The starting design was a 90-residue minibinder that set two helices and the face of a sheet against its target, a Rid family hydrolase from Dialister.

Target sequence: MSEIQFKNGNGRFSEAVIHSGIIYTSGIVGDTPGADASLQTKEILAHFDRILAENHSDRKHILDLTVIIPDIRKNVNVVGDIINAWVNQDALPARFTYQGLLVSPLWNVEISMRAAQKS

Starting design: EDLKDYDPLLIFLEDSDEEYAKKAVKEIVENFKKVYGDDVKTERKDGKLYVYLPKEIAKLFENHGRMYVFKDGKKYIYDKSGRLLNVIDL

Modelled complex:
Amino acid sequence: MSEIQFKNGNGRFSEAVIHSGIIYTSGIVGDTPGADASLQTKEILAHFDRILAENHSDRKHILDLTVIIPDIRKNVNVVGDIINAWVNQDALPARFTYQGLLVSPLWNVEISMRAAQKS
Amino acid sequence: EDLKDYDPLLIFLEDSDEEYAKKAVKEIVENFKKVYGDDVKTERKDGKLYVYLPKEIAKLFENHGRMYVFKDGKKYIYDKSGRLLNVIDL
């Protein structure tokens, strides 16, 4: 129960850490450098679906989403609309969205997630 | 030759001749060159296209060392250990 699990590390950090039934993801970016925020958001959410499924969770158990958008005035609506279509309407997570520079200008969105496991 | 201080950031498996795959790879490489200019190096080797950045820049990318495979209208993303991370419809 209090054991910490470190999932899918790349030698520098874990993709997710699990403790006390809570999944904490790293910030996740998309797969297509330089693509617009729409495609990158969809790519991130597909990663989240995989992470949830691998760790005994689902979209009904998401606790929060933290969304970083380098150009928030340009992209907040499209990013928000894609997230809103993806989340479970009966289990809306907490959300924090803000503007911030990412590690490369090739990324237009980065999202992290916390979720409860189903057990 | 000048790749001593470079790491492969992205690796594209070039076993598809389909136009969507060629276009996707070209756009990604062009996007890197727009941002990093002459720091971007590319090399074709053993059926793969490698995109390199200087080690200190490459290590900042979460996607460092990932392999991209285009097949049947989809993009498959694998990590360094060969684990499938994502499948995206194109």

The binder's Phe32 and Phe61 lay among target loops carrying Pro33, Leu106 and Trp107, while its strands met target Asp31 and the helix bearing Glu43 and His47. Every statement about binding here came from a computed assessment of a predicted structure, with nothing measured. Each variant was built on and compared with the best design so far, the reference.

The first variant was p.His64Glu + p.Arg83Lys + p.Ile88Val. His64 had no steady partner, Arg83 lay by target Asn8, Arg50 and Glu54, and Ile88 touched target Glu43. Predicted affinity was higher, and this became the reference. Val88 also reached target Lys42, while Lys83 left both a salt bridge and a like-charge neighbour. Either better packing or less repulsion could have helped.

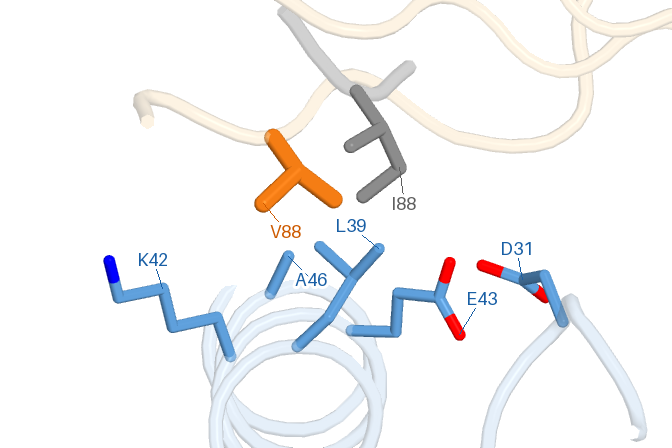
p.Ile88Val near target Lys42 and Glu43, with the old side chain gray, the new orange and target residues blue. Throughout, dashed lines are the polar contacts of just the one model drawn; the description keeps to bonds found in a majority of the models.

In p.Phe32Asn + p.Arg66Tyr + p.Tyr68Phe, the original Phe32 had touched target Pro33, Gly34 and Leu106, and the other two had hydrogen-bonded to the target's Asp31 backbone. Computed binding fell steeply. No reliable pose emerged, plausibly because nonpolar packing and polar anchoring were removed together.

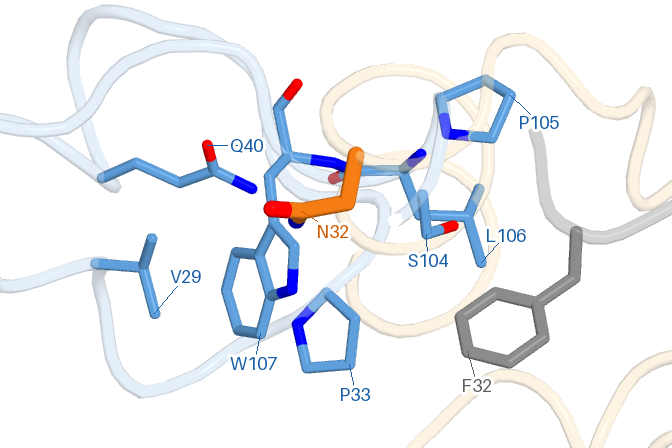
p.Phe32Asn, overlaid on the earlier pose, near target Pro33 and Leu106.

Next came p.Phe61His + p.Glu62Asn + p.Lys75Arg. Phe61 had touched target Pro33, Ser104, Leu106 and Trp107; Glu62, target Asn10; and Lys75, target Thr32, Leu39 and Glu43. The variant was predicted to bind far worse. His61 only grazed the target, Asn62 moved to target Phe13 and Gly27, and Arg75 lacked the lysine's salt bridge. Histidine may have been too polar for this patch.

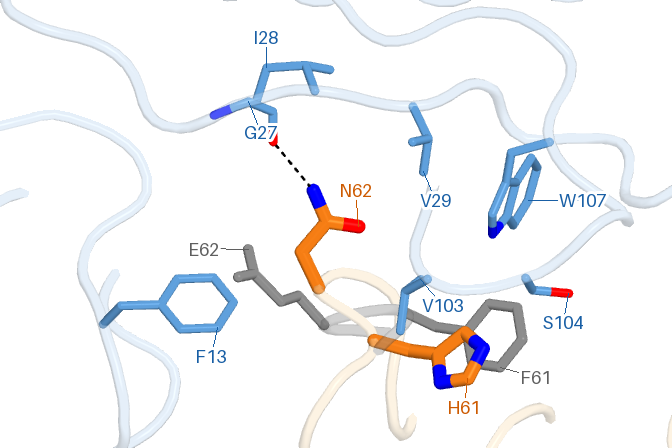
p.Phe61His + p.Glu62Asn near target Phe13 and Trp107, with the old binder overlaid on the new pose.

With p.Leu85Ile + p.Val88Ala + p.Asp89Pro, the main contact involved was Val88's with target Lys42 and Glu43. The modelled interaction got weaker. Ala88 kept only Glu43, and Pro89 met Lys42. Alanine offers less surface, and proline may have strained the strand.

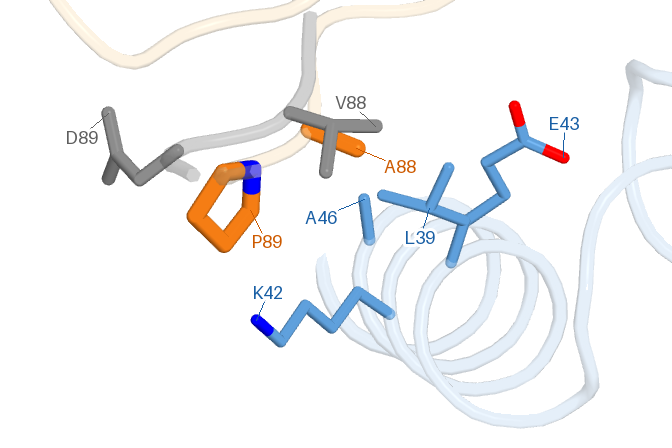
p.Val88Ala + p.Asp89Pro beside target Lys42 and Glu43.

The variant p.Phe32Tyr + p.Phe61Tyr + p.Glu62Lys altered both rings touching target Pro33 and Leu106, and the partner of target Asn10. It was expected to be a much weaker binder. The pose shifted, Tyr61 hydrogen-bonded to target Ser104, and Lys62 paired with target Glu110. These polar links apparently could not replace the lost packing.

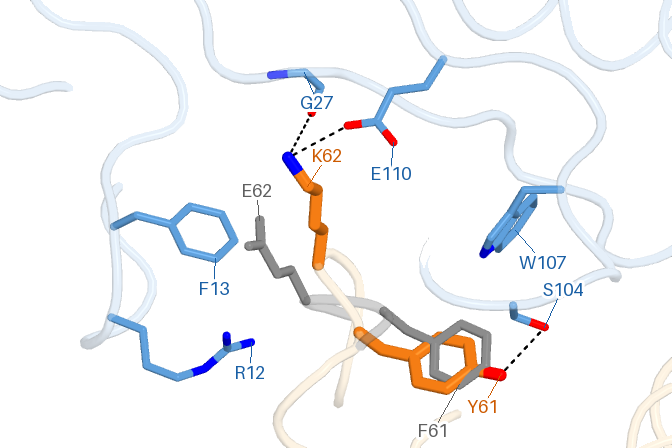
p.Phe61Tyr + p.Glu62Lys near target Ser104 and Glu110, with the old binder overlaid on the new pose.

In p.Leu10Met + p.Ile28Met + p.Phe61Tyr, the same ring at 61 changed alongside residues touching target Pro33, Gly34 and Ala35. Predicted affinity was lower. All three kept their partners and Tyr61 bonded to target Ser104, but the binder's Tyr36 and Glu62 lost hydrogen bonds. The new hydroxyl may have competed with Tyr36 for that serine.

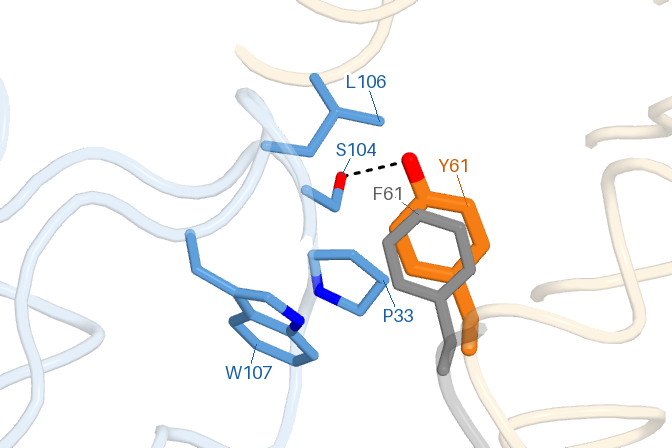
p.Phe61Tyr among target Pro33, Ser104, Leu106 and Trp107.

Then came p.Ile28Val + p.Val35His + p.Lys75Leu. Ile28 had touched target Gly34 and Ala35, Val35 had met target Pro105 and Leu106, and Lys75 had bonded to target Thr32 and Glu43. Computed binding went up, and all three were carried forward. Val28 and His35 kept those partners, Leu75 retained only target Leu39, and binder Ile77 gained Glu43. The lysine's polar links seemed dispensable, perhaps because burying a charge is costly.

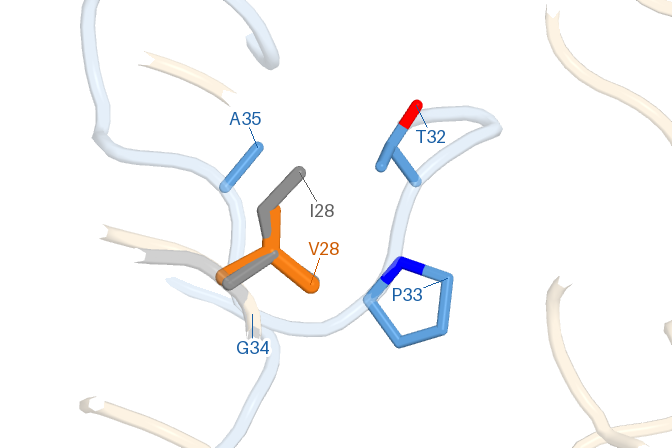
p.Ile28Val beside target Gly34 and Ala35.

The pair p.His35Met + p.Leu90Asp replaced that histidine beside target Pro105 and Leu106, and a leucine whose backbone bonded to target Lys42. It was predicted to bind worse. Met35 kept both neighbours, but Asp90 lost the hydrogen bond, which may have loosened the binder's tail.

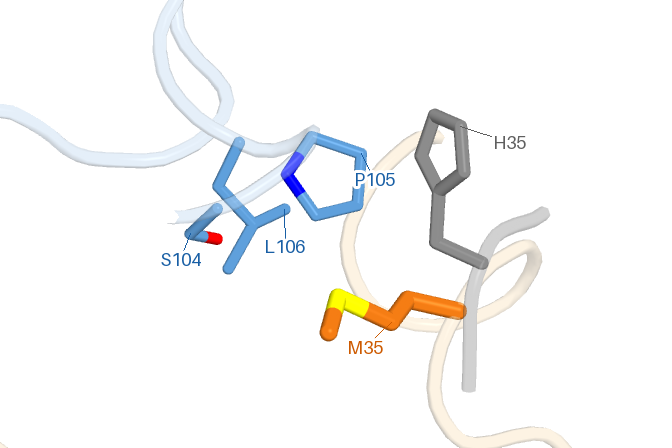
p.His35Met beside target Pro105 and Leu106.

In p.Leu10Ala + p.Leu75Phe, the leucines had rested on target Pro33 and Leu39, respectively. The modelled interaction weakened. Phe75 still reached Leu39, but Ala10 lost Pro33, probably being too short to cover it.

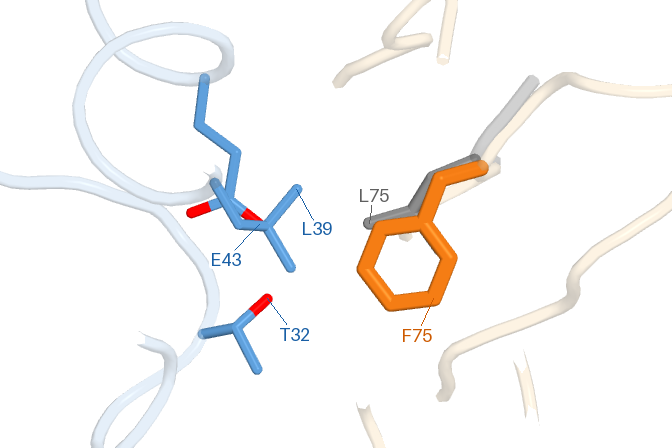
p.Leu75Phe near target Thr32, Leu39 and Glu43.

Neither residue replaced in p.Gly65Pro + p.Ser81Asp had steadily touched the target. Predicted affinity was far lower. The new residues made no steady contact either, so direct contacts did not explain it. Proline may have distorted the loop, since neighbouring binder Arg66 lost its salt bridge to target Asp31.

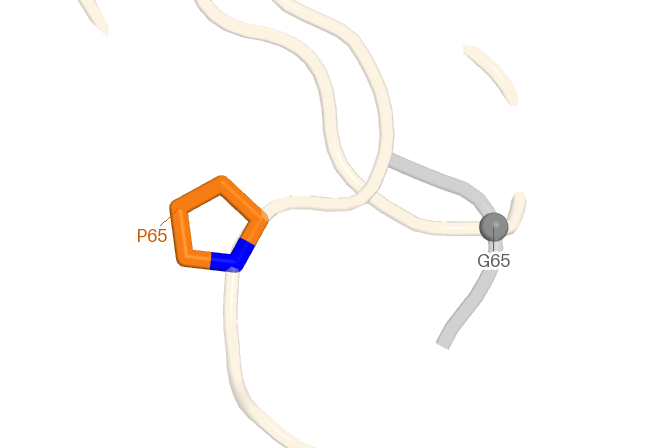
p.Gly65Pro, with the old binder overlaid on the new pose and no target residue close enough to draw.

For p.Tyr68Val + p.Leu75Lys + p.Leu90Gln, the old target partners were Asp31 and Thr32 for Tyr68, Leu39 for Leu75, and Lys42 for Leu90. Computed binding dropped sharply. Lys75 regained its polar links and Gln90 kept the backbone bond, but Val68 fell out of contact, making the missing tyrosine the likeliest cause.

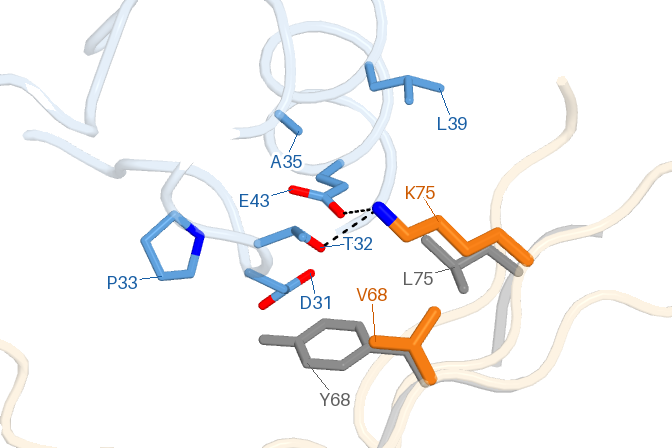
p.Tyr68Val + p.Leu75Lys near target Asp31, Thr32 and Glu43.

In p.Leu9Ala + p.Tyr20Phe + p.Tyr36Leu, the first two residues had only brushed the target, while Tyr36 lay against target Leu106. Predicted affinity was about the same, and the reference stayed. Leu36 made only light contact and binder Phe12 gained target Thr32, suggesting some tolerance at these edge positions.

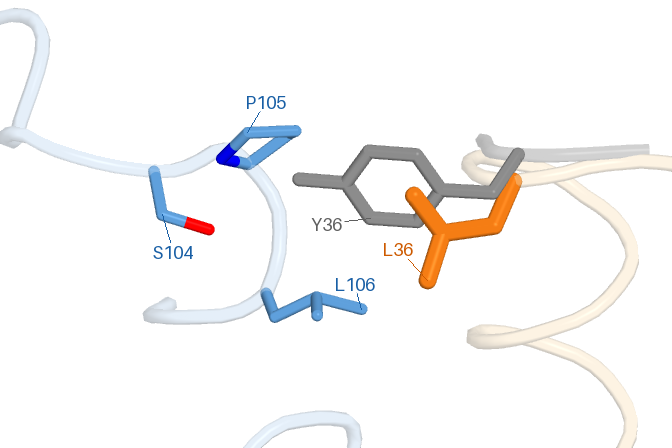
p.Tyr36Leu near target Ser104, Pro105 and Leu106.

With p.Glu27Thr + p.Asn63Leu, the outgoing glutamate had sat near the like-charged target Asp36, and the asparagine against target Pro33. This variant was expected to be a stronger binder and became the reference. Thr27 removed the charge, and Leu63 reached both Pro33 and target Trp107. Reduced repulsion, added nonpolar contact or both could have been responsible.

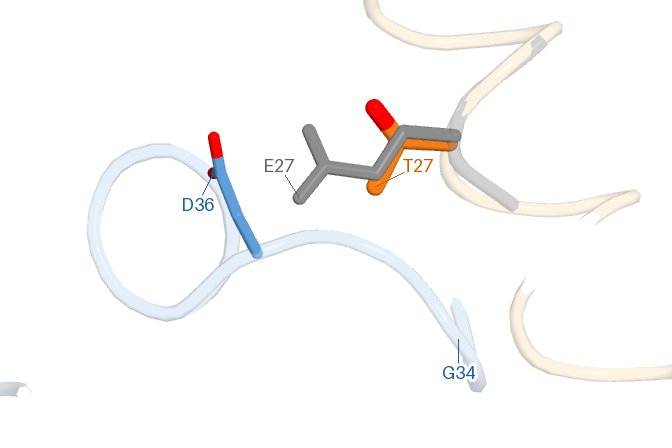
p.Glu27Thr near target Gly34 and Asp36.

Next was p.Phe32Tyr + p.Asn86Lys. Phe32 had spanned target Pro33 and Leu106, and Asn86 had hydrogen-bonded to target Asp31, His47 and the Glu43 backbone. The modelled interaction got much weaker, and the binder could not be placed reliably. Lysine probably could not reproduce that network, and the added hydroxyl may also have hurt.

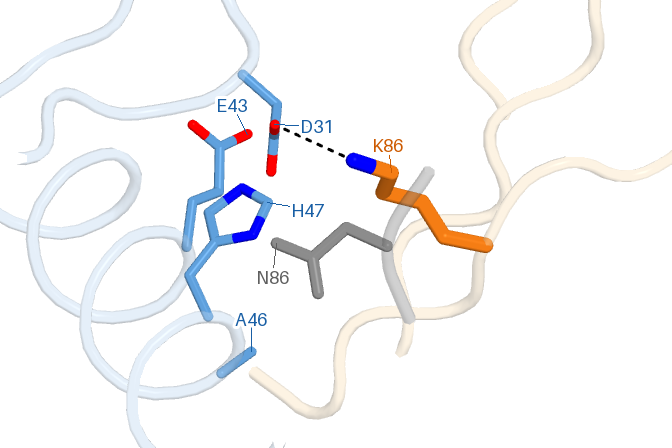
p.Asn86Lys near target Asp31, Glu43 and His47.

The substitutions p.Tyr68Asp + p.Val88Thr changed the ring over target Asp31 and Thr32, and the valine against target Lys42 and Glu43. Predicted affinity was much lower. No dependable pose was found; an acid facing Asp31 would likely be repelled.

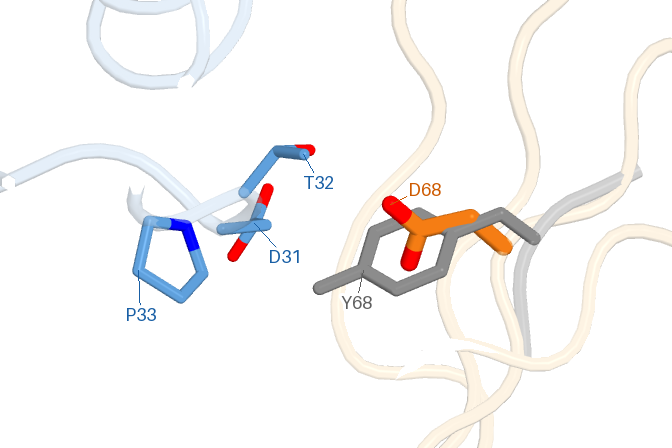
p.Tyr68Asp, overlaid on the earlier pose, near target Asp31 and Thr32.

In p.Phe61Val + p.Asn86His, the phenylalanine had covered target Pro33 and Leu106, and the asparagine had linked target Asp31, Glu43 and His47. Computed binding went down. Val61 lost contact, and His86 leaned on target Ala46 and His47 without hydrogen bonds. Either loss could account for the result.

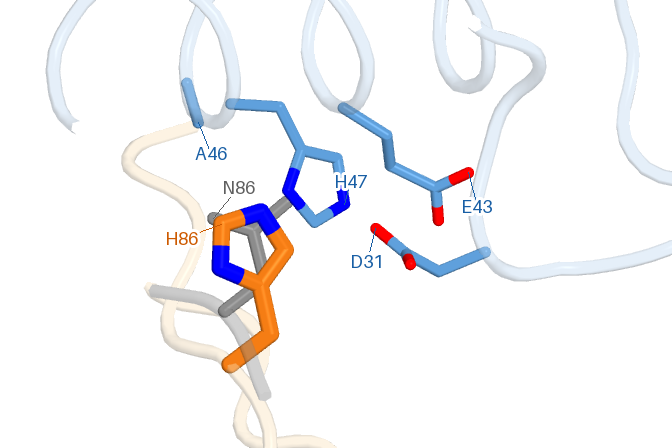
p.Asn86His among target Asp31, Glu43, Ala46 and His47.

Before p.Leu10Gln + p.Ala24Gly + p.Ile77Asn, Leu10 had touched target Pro33, Ala24 had grazed target Leu39, and Ile77 had met target Asp31 and Glu43. The variant was predicted to bind much worse. Of these contacts, only Asn77's with Asp31 survived. Polar side chains presumably packed poorly, and glycine may have destabilised the helix.

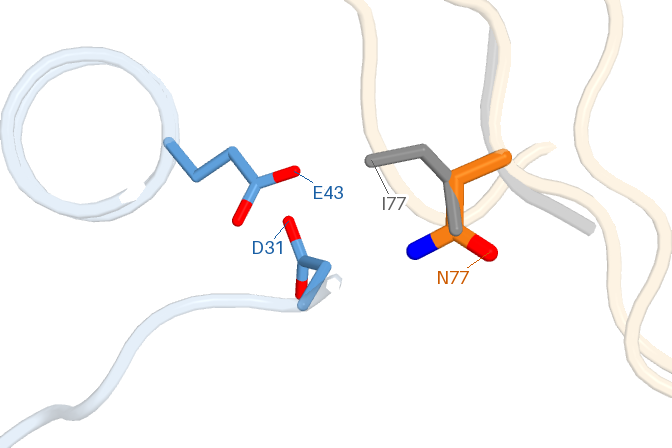
p.Ile77Asn beside target Asp31 and Glu43.

The variant p.Leu10Phe + p.Leu75Val + p.Asn86Ser changed the leucines on target Pro33 and Leu39, along with the hydrogen-bonding asparagine. It was expected to be a far weaker binder. Phe10 added target Thr32, but Val75 and Ser86 scarcely reached their partners, suggesting both were too short.

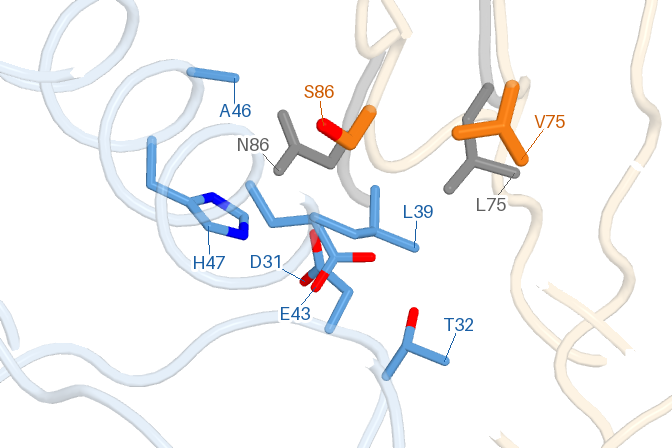
p.Leu75Val + p.Asn86Ser near target Asp31, Leu39 and His47.

In p.Tyr20Glu + p.Arg66Lys + p.Tyr68Pro, Tyr20 had brushed target Leu39, and the other two had bonded to the target's Asp31 backbone. Computed binding fell a long way, leaving no trustworthy pose. Proline removed the tyrosine's ring and hydroxyl and probably disrupted the strand as well.

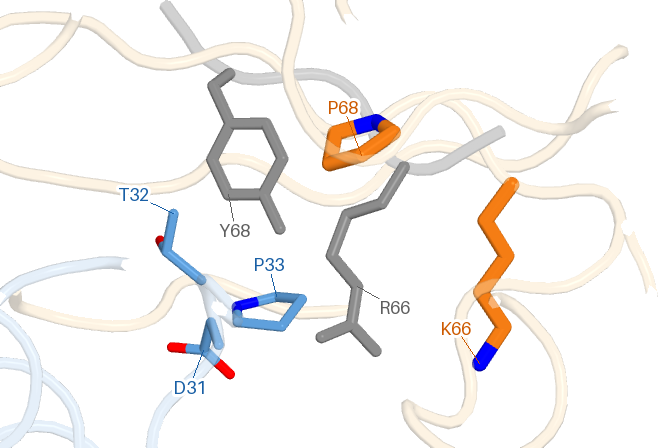
p.Arg66Lys + p.Tyr68Pro, overlaid on the earlier pose, near target Asp31, Thr32 and Pro33.

The best design therefore combined p.Glu27Thr + p.Ile28Val + p.Val35His + p.Asn63Leu + p.His64Glu + p.Lys75Leu + p.Arg83Lys + p.Ile88Val. It had a confidently modelled interface and was predicted to bind far better than the start.

Final design: EDLKDYDPLLIFLEDSDEEYAKKAVKTVVENFKKHYGDDVKTERKDGKLYVYLPKEIAKLFELEGRMYVFKDGKLYIYDKSGKLLNVVDL

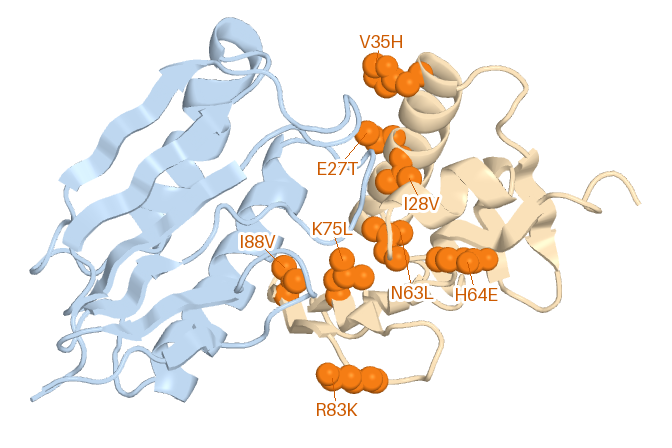
The whole final complex, with the target pale blue, the binder pale orange and side chains that differ from the start as orange spheres.

Because substitutions always came in groups, the lessons for single positions remained inferences. Around target Pro33, Leu106 and Trp107, the predictions favored a nonpolar cover: phenylalanine at binder positions 32 and 61, and leucine at 10 and 63. Around target Asp31 and His47, they favored well-placed hydrogen bonds from binder Arg66, Tyr68 and Asn86. Along the target helix, they favored the aliphatic side chains of binder Leu75, Ile77 and Val88.

They argued against adding polarity to either phenylalanine, shortening Leu10, replacing Tyr68 or Asn86, and putting proline in the contacting strands or at binder position 65. Like charges near target Asp36 and Arg50 also seemed worth avoiding, and an extra salt bridge appeared to be a poor trade for close packing.